The target is a bacterial acylphosphatase.

Target sequence: MCRLIAIVRGRVQGVGYRMFVLEHAQRLGLTGYVRNLPDGEVEVVAEGREEALQSLLTYLHRGPLGAIVREVETYWSEPTGAFDRFFIAR

Starting minibinder sequence: QEEGLSDEALAAIQEEIREAFEKGRPLFLPGFERLSDAQRKEVIALMRKGKKEAEARKAKKKKKQ

Predicted starting complex, target first:
């Protein structure tokens, strides 16, 4: 069990990116959240199995049609067990 | 909203980030999700700095071989 903290830069707000992340994270059995940051980036915090987190990371680099992902910053941490589902945060 | 963490809790997160990157161990950031927007901006900047410094140390070691 690990935690991934990802900061995504690019044309990633207003293009369906958060819904794209939600659908894949839920399918992968991950808990956590995705949210828009005030500076135009997207933040993803996900907990789960390392293999599932690596799969999510691949999706983060791709994004939905219409997104342009310039960079995905990744930070790995110990899980806290803070989440019981994956959701879009405000 | 802008509730955020107490000054003490924020300082603990910031110190954990500095120490974890310096020592090359995984982060442990309980309460990261409760940071306010202003606090989150500071914490992310600190994580970027720590990662950059850790990468610089690794690159330095490679050059000595």
């Amino acid at each position: 069990m690990c935690r991934l903290i990802a900061i995504v830069r690019g044309r990633v707000q207003g293009v369906g990116y958060r819904m794209f992340v939600l659908e894949h994270a839920q399918r992968l059995g991950l808990t956590g959240y995705v949210r828009n940051l005030p500076d135009g980036e997207v933040e993803v915090v996900a907990e789960g199995r390392e293999e599932a987190l690596q799969s999510l990371l691949t999706y983060l680099h791709r994004g939905p049609l219409g997104a342009i992902v310039r960079e995905v910053e990744t930070y790995w941490s110990e899980p806290t067990g803070a989440f019981d589902r994956f959701f879009i945060a405000r | 909203q802008e509730e955020g963490l107490s000054d003490e809790a924020l300082a603990a997160i910031q110190e954990e980030i500095r120490e974890a990157f310096e020592k090359g161990r995984p982060l442990f950031l309980p309460g990261f999700e409760r940071l306010s927007d202003a606090q989150r901006k500071e914490v992310i900047a600190l994580m970027r700095k720590g990662k950059k410094e850790a990468e610089a140390r690794k690159a330095k070691k490679k050059k000595k071989q």

Every structure and binding outcome here comes from prediction, and none has been measured.

Q: What happens with isoleucine in place of Leu27? In the starting design, our reference, this binder loop residue rests against target Ser77 and shares a backbone hydrogen bond with target Glu78.

A: The substitution is predicted to be damaging. The backbone bond survives, but the Ser77 contact goes, as do the contact of binder Phe21 with target Tyr75 and the salt bridge from binder Arg48 to target Glu41. Branching so near the backbone may suit this loop poorly.

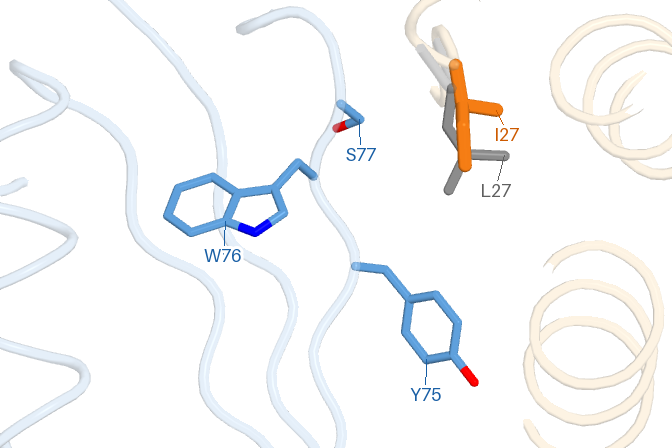
Isoleucine in place of binder Leu27, with the old side chain gray, the new one orange, and target Tyr75, Trp76 and Ser77 blue. These views use one predicted model apiece and draw its polar contacts as dashes; the text goes by what most predictions agree on, which may be fewer bonds.

Q: What about leucine in place of both Phe32 and Ile44? The binder's Phe32 lies on target Ile5 and Val45, and its Ile44, in the second helix, meets target Ile7.

A: This pair is predicted to be damaging. Leu44 still reaches Ile7, while Leu32 keeps only Ile5. Leucine probably covers these hydrophobic strand residues less well than a ring, although either substitution could be responsible.

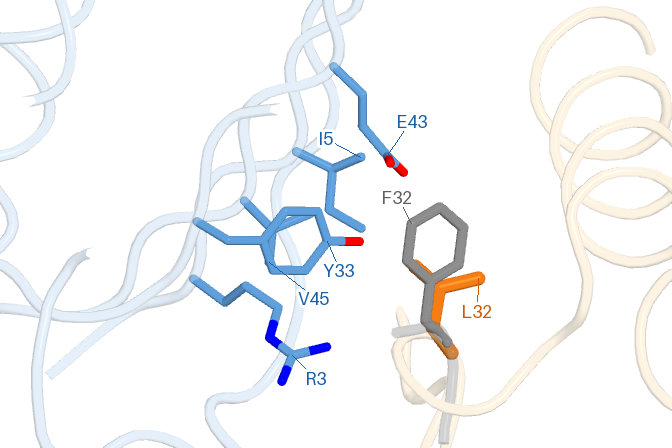
Leucine in place of binder Phe32, near target Ile5, Glu43 and Val45.

Q: Suppose the binder has aspartate in place of Phe32 and methionine in place of Arg40. The ring covers target Ile5 and Val45, and the arginine forms a salt bridge with target Glu43. What follows?

A: The mutant is predicted to be severely damaging, and it cannot be placed reliably on the target. Putting a charge against a hydrophobic patch while removing a salt bridge is a plausible cause.

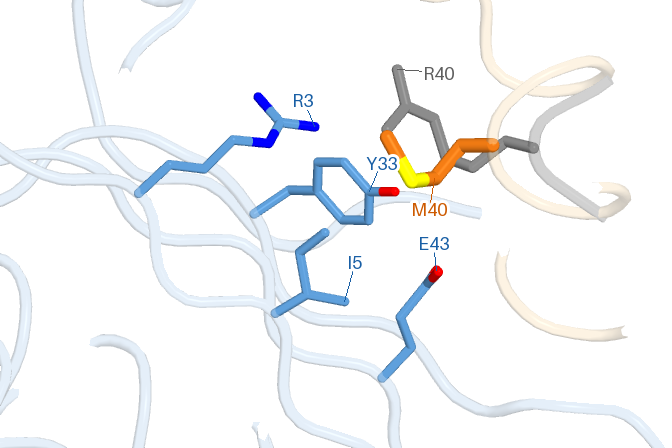
Methionine in place of binder Arg40, with the old binder laid onto the new pose, beside target Arg3, Ile5, Tyr33 and Glu43.

Q: In the binder's second helix, Met47 touches target Tyr75, while Arg48 pairs with target Glu41 and Glu73 near target Arg9. How does tryptophan in place of Met47, with glutamine in place of Arg48, fare?

A: It is predicted to be strongly damaging. Trp47 spreads across target Ile5, Tyr75 and Ser77, and Gln48 hydrogen bonds to Glu73 and Tyr75. However, the arginine's salt bridges vanish, and binder Phe21, Leu27 and Ile44 lose their original packing. The new contacts apparently cannot make up for those displaced.

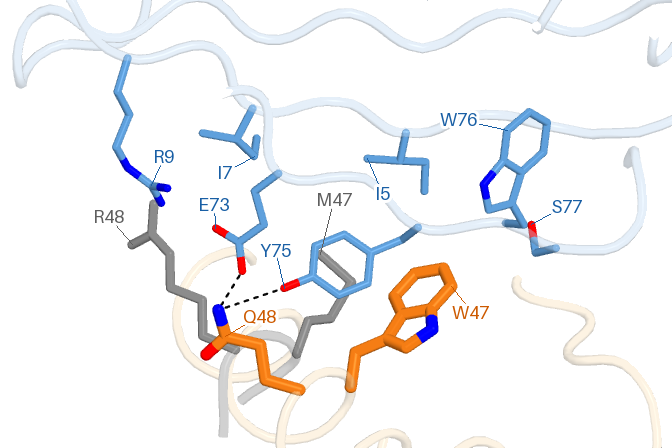
Tryptophan and glutamine in place of binder Met47 and Arg48, among target Ile5, Ile7, Glu73, Tyr75 and Ser77.

Q: What do we expect from methionine in place of Leu29 and lysine in place of Glu33? In the binder loop, Leu29 only grazes target Arg3 and Ile5, while Glu33 forms a salt bridge with Arg3 and lies against target Tyr33 and Phe83.

A: Together they are predicted to be very damaging, leaving no dependable model of the complex. Repulsion between the lysine and Arg3 is a likely reason, though methionine may contribute.

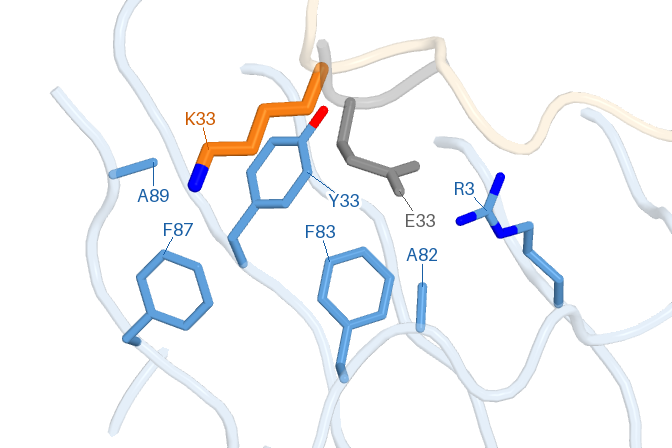
Lysine in place of binder Glu33, shown with target Arg3, Tyr33 and Phe83.

Q: And isoleucine in place of Glu33, with serine in place of Lys51? Binder Glu33 is the partner of target Arg3, and binder Lys51 leans on target Tyr75 while hydrogen bonding to the backbone of target Thr74.

A: This mutant is predicted to be severely damaging too, with its position on the target unresolved. Isoleucine cannot pair with arginine, and serine is probably too short to stand in for lysine, so separate anchors may fail together.

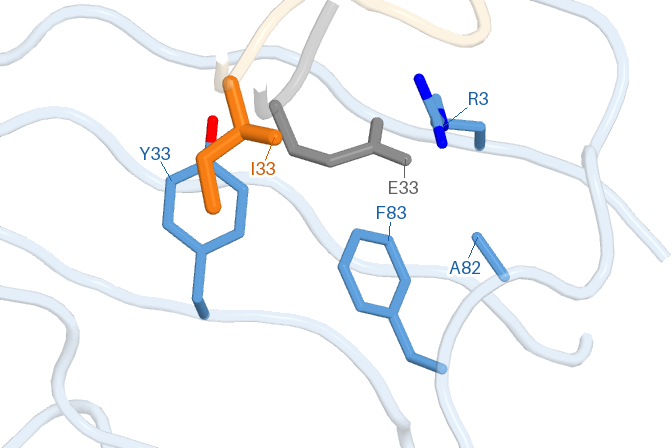
Isoleucine in place of binder Glu33, with target Arg3, Tyr33 and Phe83.

Q: What if lysine stands in place of both Leu27 and Arg48? The binder's leucine sits against target Ser77, and its arginine bridges target Glu41 and Glu73.

A: The combination is predicted to be highly damaging, and no trustworthy arrangement emerges. Position 27 may need a hydrophobic side chain, and lysine at 48, despite keeping the charge, may not span the glutamates as arginine's broad tip does.

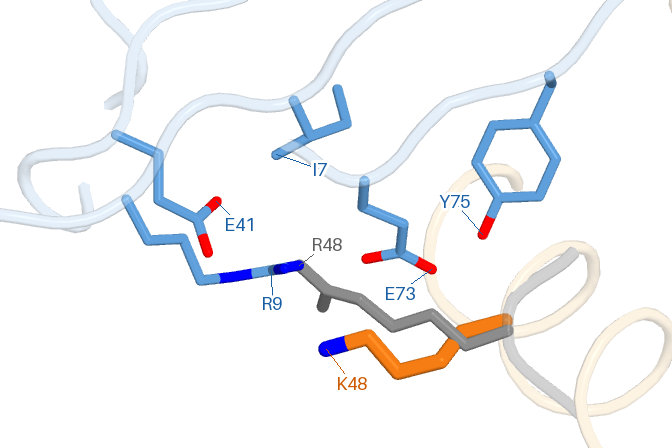
Lysine in place of binder Arg48, with target Arg9, Glu41 and Glu73.

Q: Consider phenylalanine in place of Leu27 and glutamine in place of Glu33, the binder residues that meet target Ser77 and Arg3 respectively. Which way does this go?

A: It is predicted to be damaging. Phe27 keeps the leucine's contacts and adds target Tyr75, and binder Pro26 now touches Ser77. Gln33 stays against target Tyr33 and Phe83 but has no salt bridge, a loss that may outweigh the extra packing.

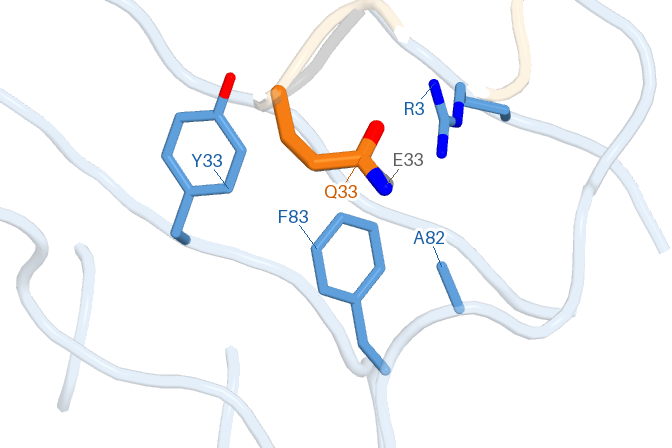
Glutamine in place of binder Glu33, beside target Arg3, Tyr33 and Phe83.

Q: Binder Pro30 only brushes target Thr80, and binder Ile44 rests on target Ile7. What comes of aspartate in place of Pro30 and proline in place of Ile44?

A: The pair is predicted to be severely damaging, and the binder's placement becomes uncertain. Proline lacks the backbone hydrogen that a helix needs, so it may distort the second helix. The aspartate's share is unknown.

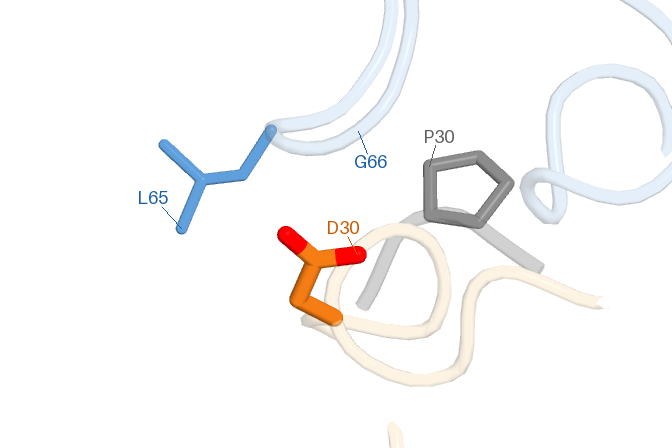
Aspartate in place of binder Pro30, with the old binder laid onto the new pose and target Leu65 and Gly66 drawn.

Q: How about alanine in place of Glu33 and glycine in place of Asp37? These binder acids pair with target Arg3 and Arg35 respectively, and Asp37 also touches target Pro38.

A: The substitutions are predicted to be strongly damaging. Ala33 still meets target Tyr33 and Phe83, but both salt bridges are gone and Gly37 makes no lasting contact. Lost charge pairing is the likely cost, and glycine may also loosen the second helix.

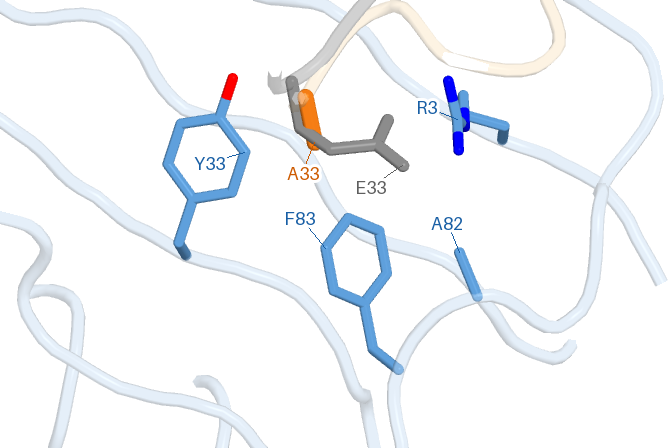
Alanine in place of binder Glu33, near target Arg3, Tyr33 and Phe83.

Q: In the binder loop, Phe28 lies against target Glu78, and Phe32 against target Ile5 and Val45. What happens with asparagine in place of Phe28 and tyrosine in place of Phe32?

A: This mutant is predicted to be advantageous and becomes the reference. Asn28 still touches Glu78. Tyr32 keeps the hydrophobic contacts and adds packing and a hydrogen bond with target Glu43, against which binder Arg40 stops packing. The hydroxyl plausibly helps by reaching a polar partner at the patch's edge, but its effect cannot be separated from the asparagine's.

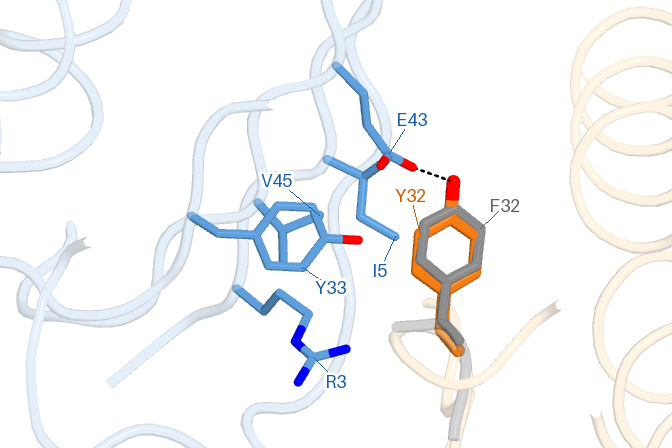
Tyrosine in place of binder Phe32, with target Ile5, Glu43 and Val45.

Q: With Asn28 and Tyr32 carried forward, what does glutamine in place of Pro30, plus leucine in place of Lys51, do? The binder's proline skims target Thr80, and its lysine engages target Tyr75 and the Thr74 backbone.

A: The change is predicted to be damaging. Gln30 remains marginal, and Leu51 keeps Tyr75 but cannot make the lysine's hydrogen bond. That loss may matter more than the gains elsewhere, which include a hydrogen bond from binder Arg40 to target Tyr33.

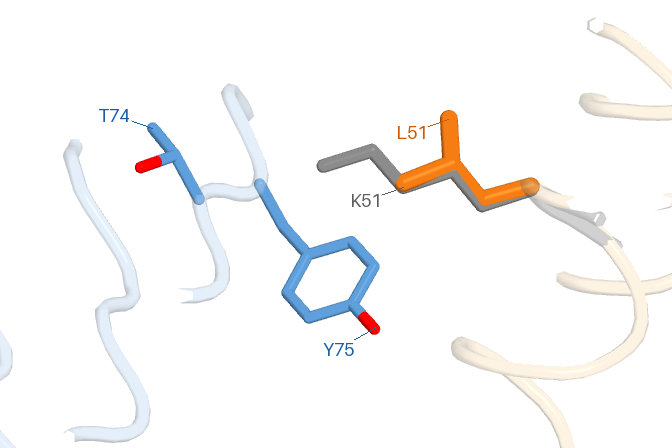
Leucine in place of binder Lys51, beside target Thr74 and Tyr75.

Q: Gln14, in the binder's first helix, has no consistent contact with the target. What is the effect of aspartate in place of Gln14?

A: It is predicted to be advantageous, and Asp14 joins the reference. The aspartate makes no lasting contact either. Elsewhere, binder Pro26 settles against target Ser77 and Glu78, the salt bridge from binder Asp37 to target Arg35 shows up again, and binder Asn28 leaves Glu78. Any effect seems indirect, and these contacts do not clearly explain it.

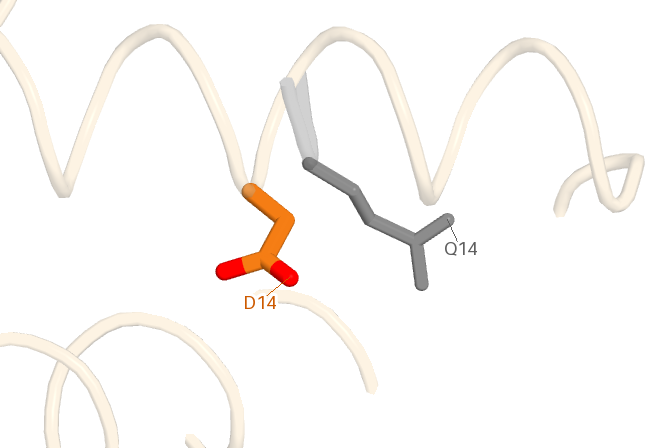
Aspartate in place of binder Gln14, with the old binder laid onto the new pose and no target residue near enough to draw.

Q: What about proline in place of Glu2 and aspartate in place of Glu33? Binder Glu2 has no regular partner on the target, while binder Glu33 pairs with target Arg3 and rests on target Tyr33 and Phe83.

A: The pair is predicted to be advantageous, so both enter the reference. Asp33 keeps the glutamate's contacts and adds a hydrogen bond to target Tyr33. Binder Asn28 returns to target Glu78, while binder Tyr32 loses target Val45. The shorter acid may fit this site better, though Pro2 could contribute without engaging the target.

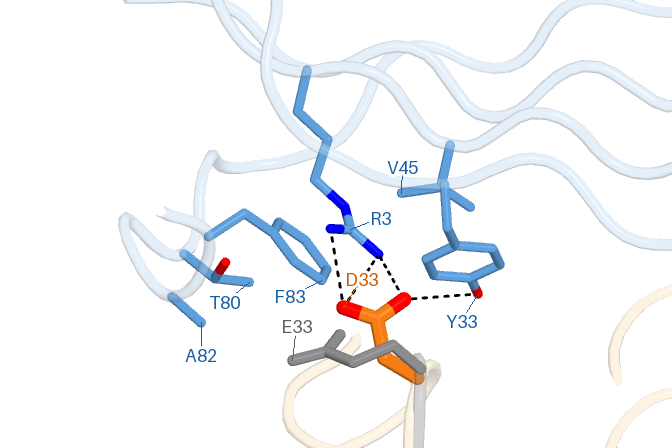
Aspartate in place of binder Glu33, among target Arg3, Tyr33 and Phe83.

Q: In the binder loop, Pro26 now lies against target Ser77 and Glu78. How does methionine in place of Pro26 compare?

A: Methionine is predicted to be damaging. It keeps both contacts and also reaches target Cys2 and Trp76, but binder Asp33 loses its hydrogen bond to target Tyr33. Proline's rigidity may do more for this loop than a longer reach does.

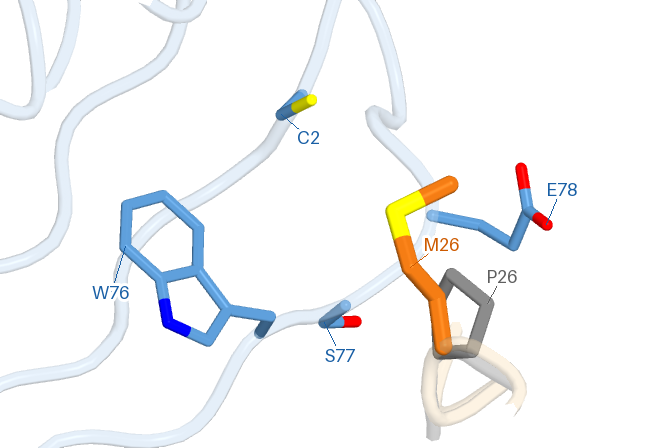
Methionine in place of binder Pro26, with target Cys2, Trp76, Ser77 and Glu78.

Q: What follows from leucine in place of Asp37 and isoleucine in place of Arg48? The binder's aspartate pairs with target Arg35, and its arginine with target Glu41 and Glu73.

A: This mutant is predicted to be damaging. Leu37 only skims the target, and Ile48 offers just a backbone hydrogen bond to target Tyr75. Binder Lys51 picks up a salt bridge with Glu73, which apparently does not repay the lost charge pairs.

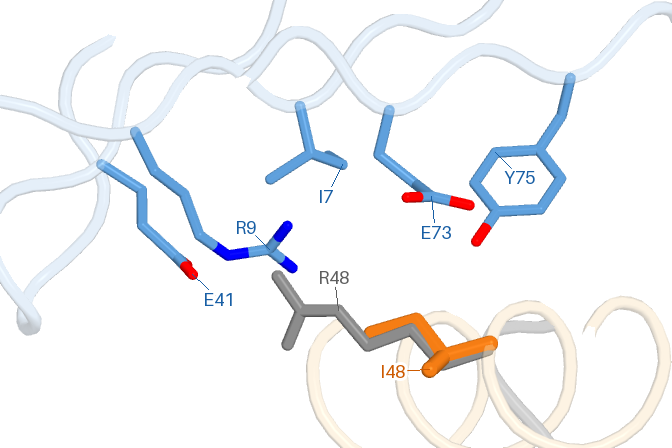
Isoleucine in place of binder Arg48, near target Glu41, Glu73 and Tyr75.

The best design overall carries Pro2, Asp14, Asn28, Tyr32 and Asp33. Together these are predicted to be strongly advantageous over the start, with a confidently modelled interface.

Final sequence: QPEGLSDEALAAIDEEIREAFEKGRPLNLPGYDRLSDAQRKEVIALMRKGKKEAEARKAKKKKKQ

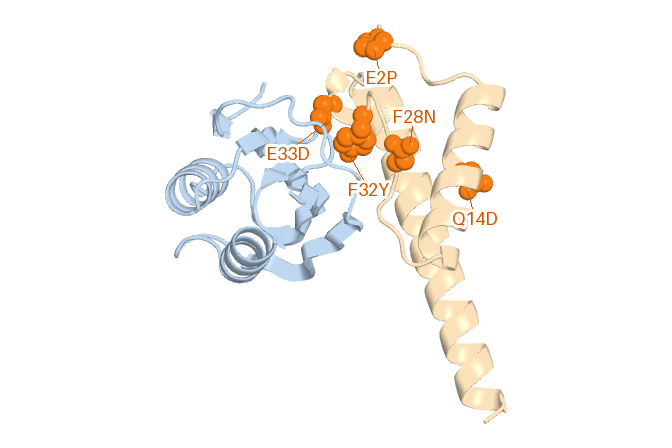
The whole final complex, with the target pale blue, the binder pale orange, and the side chains that differ from the start as orange spheres.

So what does this target want from a binder? In the binder's loop, the predictions favor proline at 26 and leucine at 27, lying along target Tyr75 to Glu78, with backbone hydrogen bonds from the leucine. At 32 they favor an aromatic ring over target Ile5, with tyrosine also reaching target Glu43. At 33 they favor an acid facing target Arg3, with aspartate also bonding to target Tyr33. Both Tyr32 and Asp33 arrive with companion substitutions, so only Asp14, outside the interface, shows a predicted benefit alone.

Along the binder's second helix, the favored pattern is complementary charge around a hydrophobic center. Asp37 pairs with target Arg35, Arg40 with target Glu43, Lys41 with target Asp39, and Arg48 with target Glu41 and Glu73, while Lys51 bonds to the backbone of target Thr74. Binder Ile44 covers target Ile7, and binder Met47 joins Phe21 of the first helix on target Tyr75.

The predictions disfavor mutants that remove or reverse the charge at 33, give up the helix's salt bridges, put a charge at 32, or bring proline or glycine into the second helix, although this evidence comes from paired substitutions. They also caution against bulk for its own sake, since mutants with larger side chains at 26, 27 or 47 reach additional target residues and are still predicted to be damaging.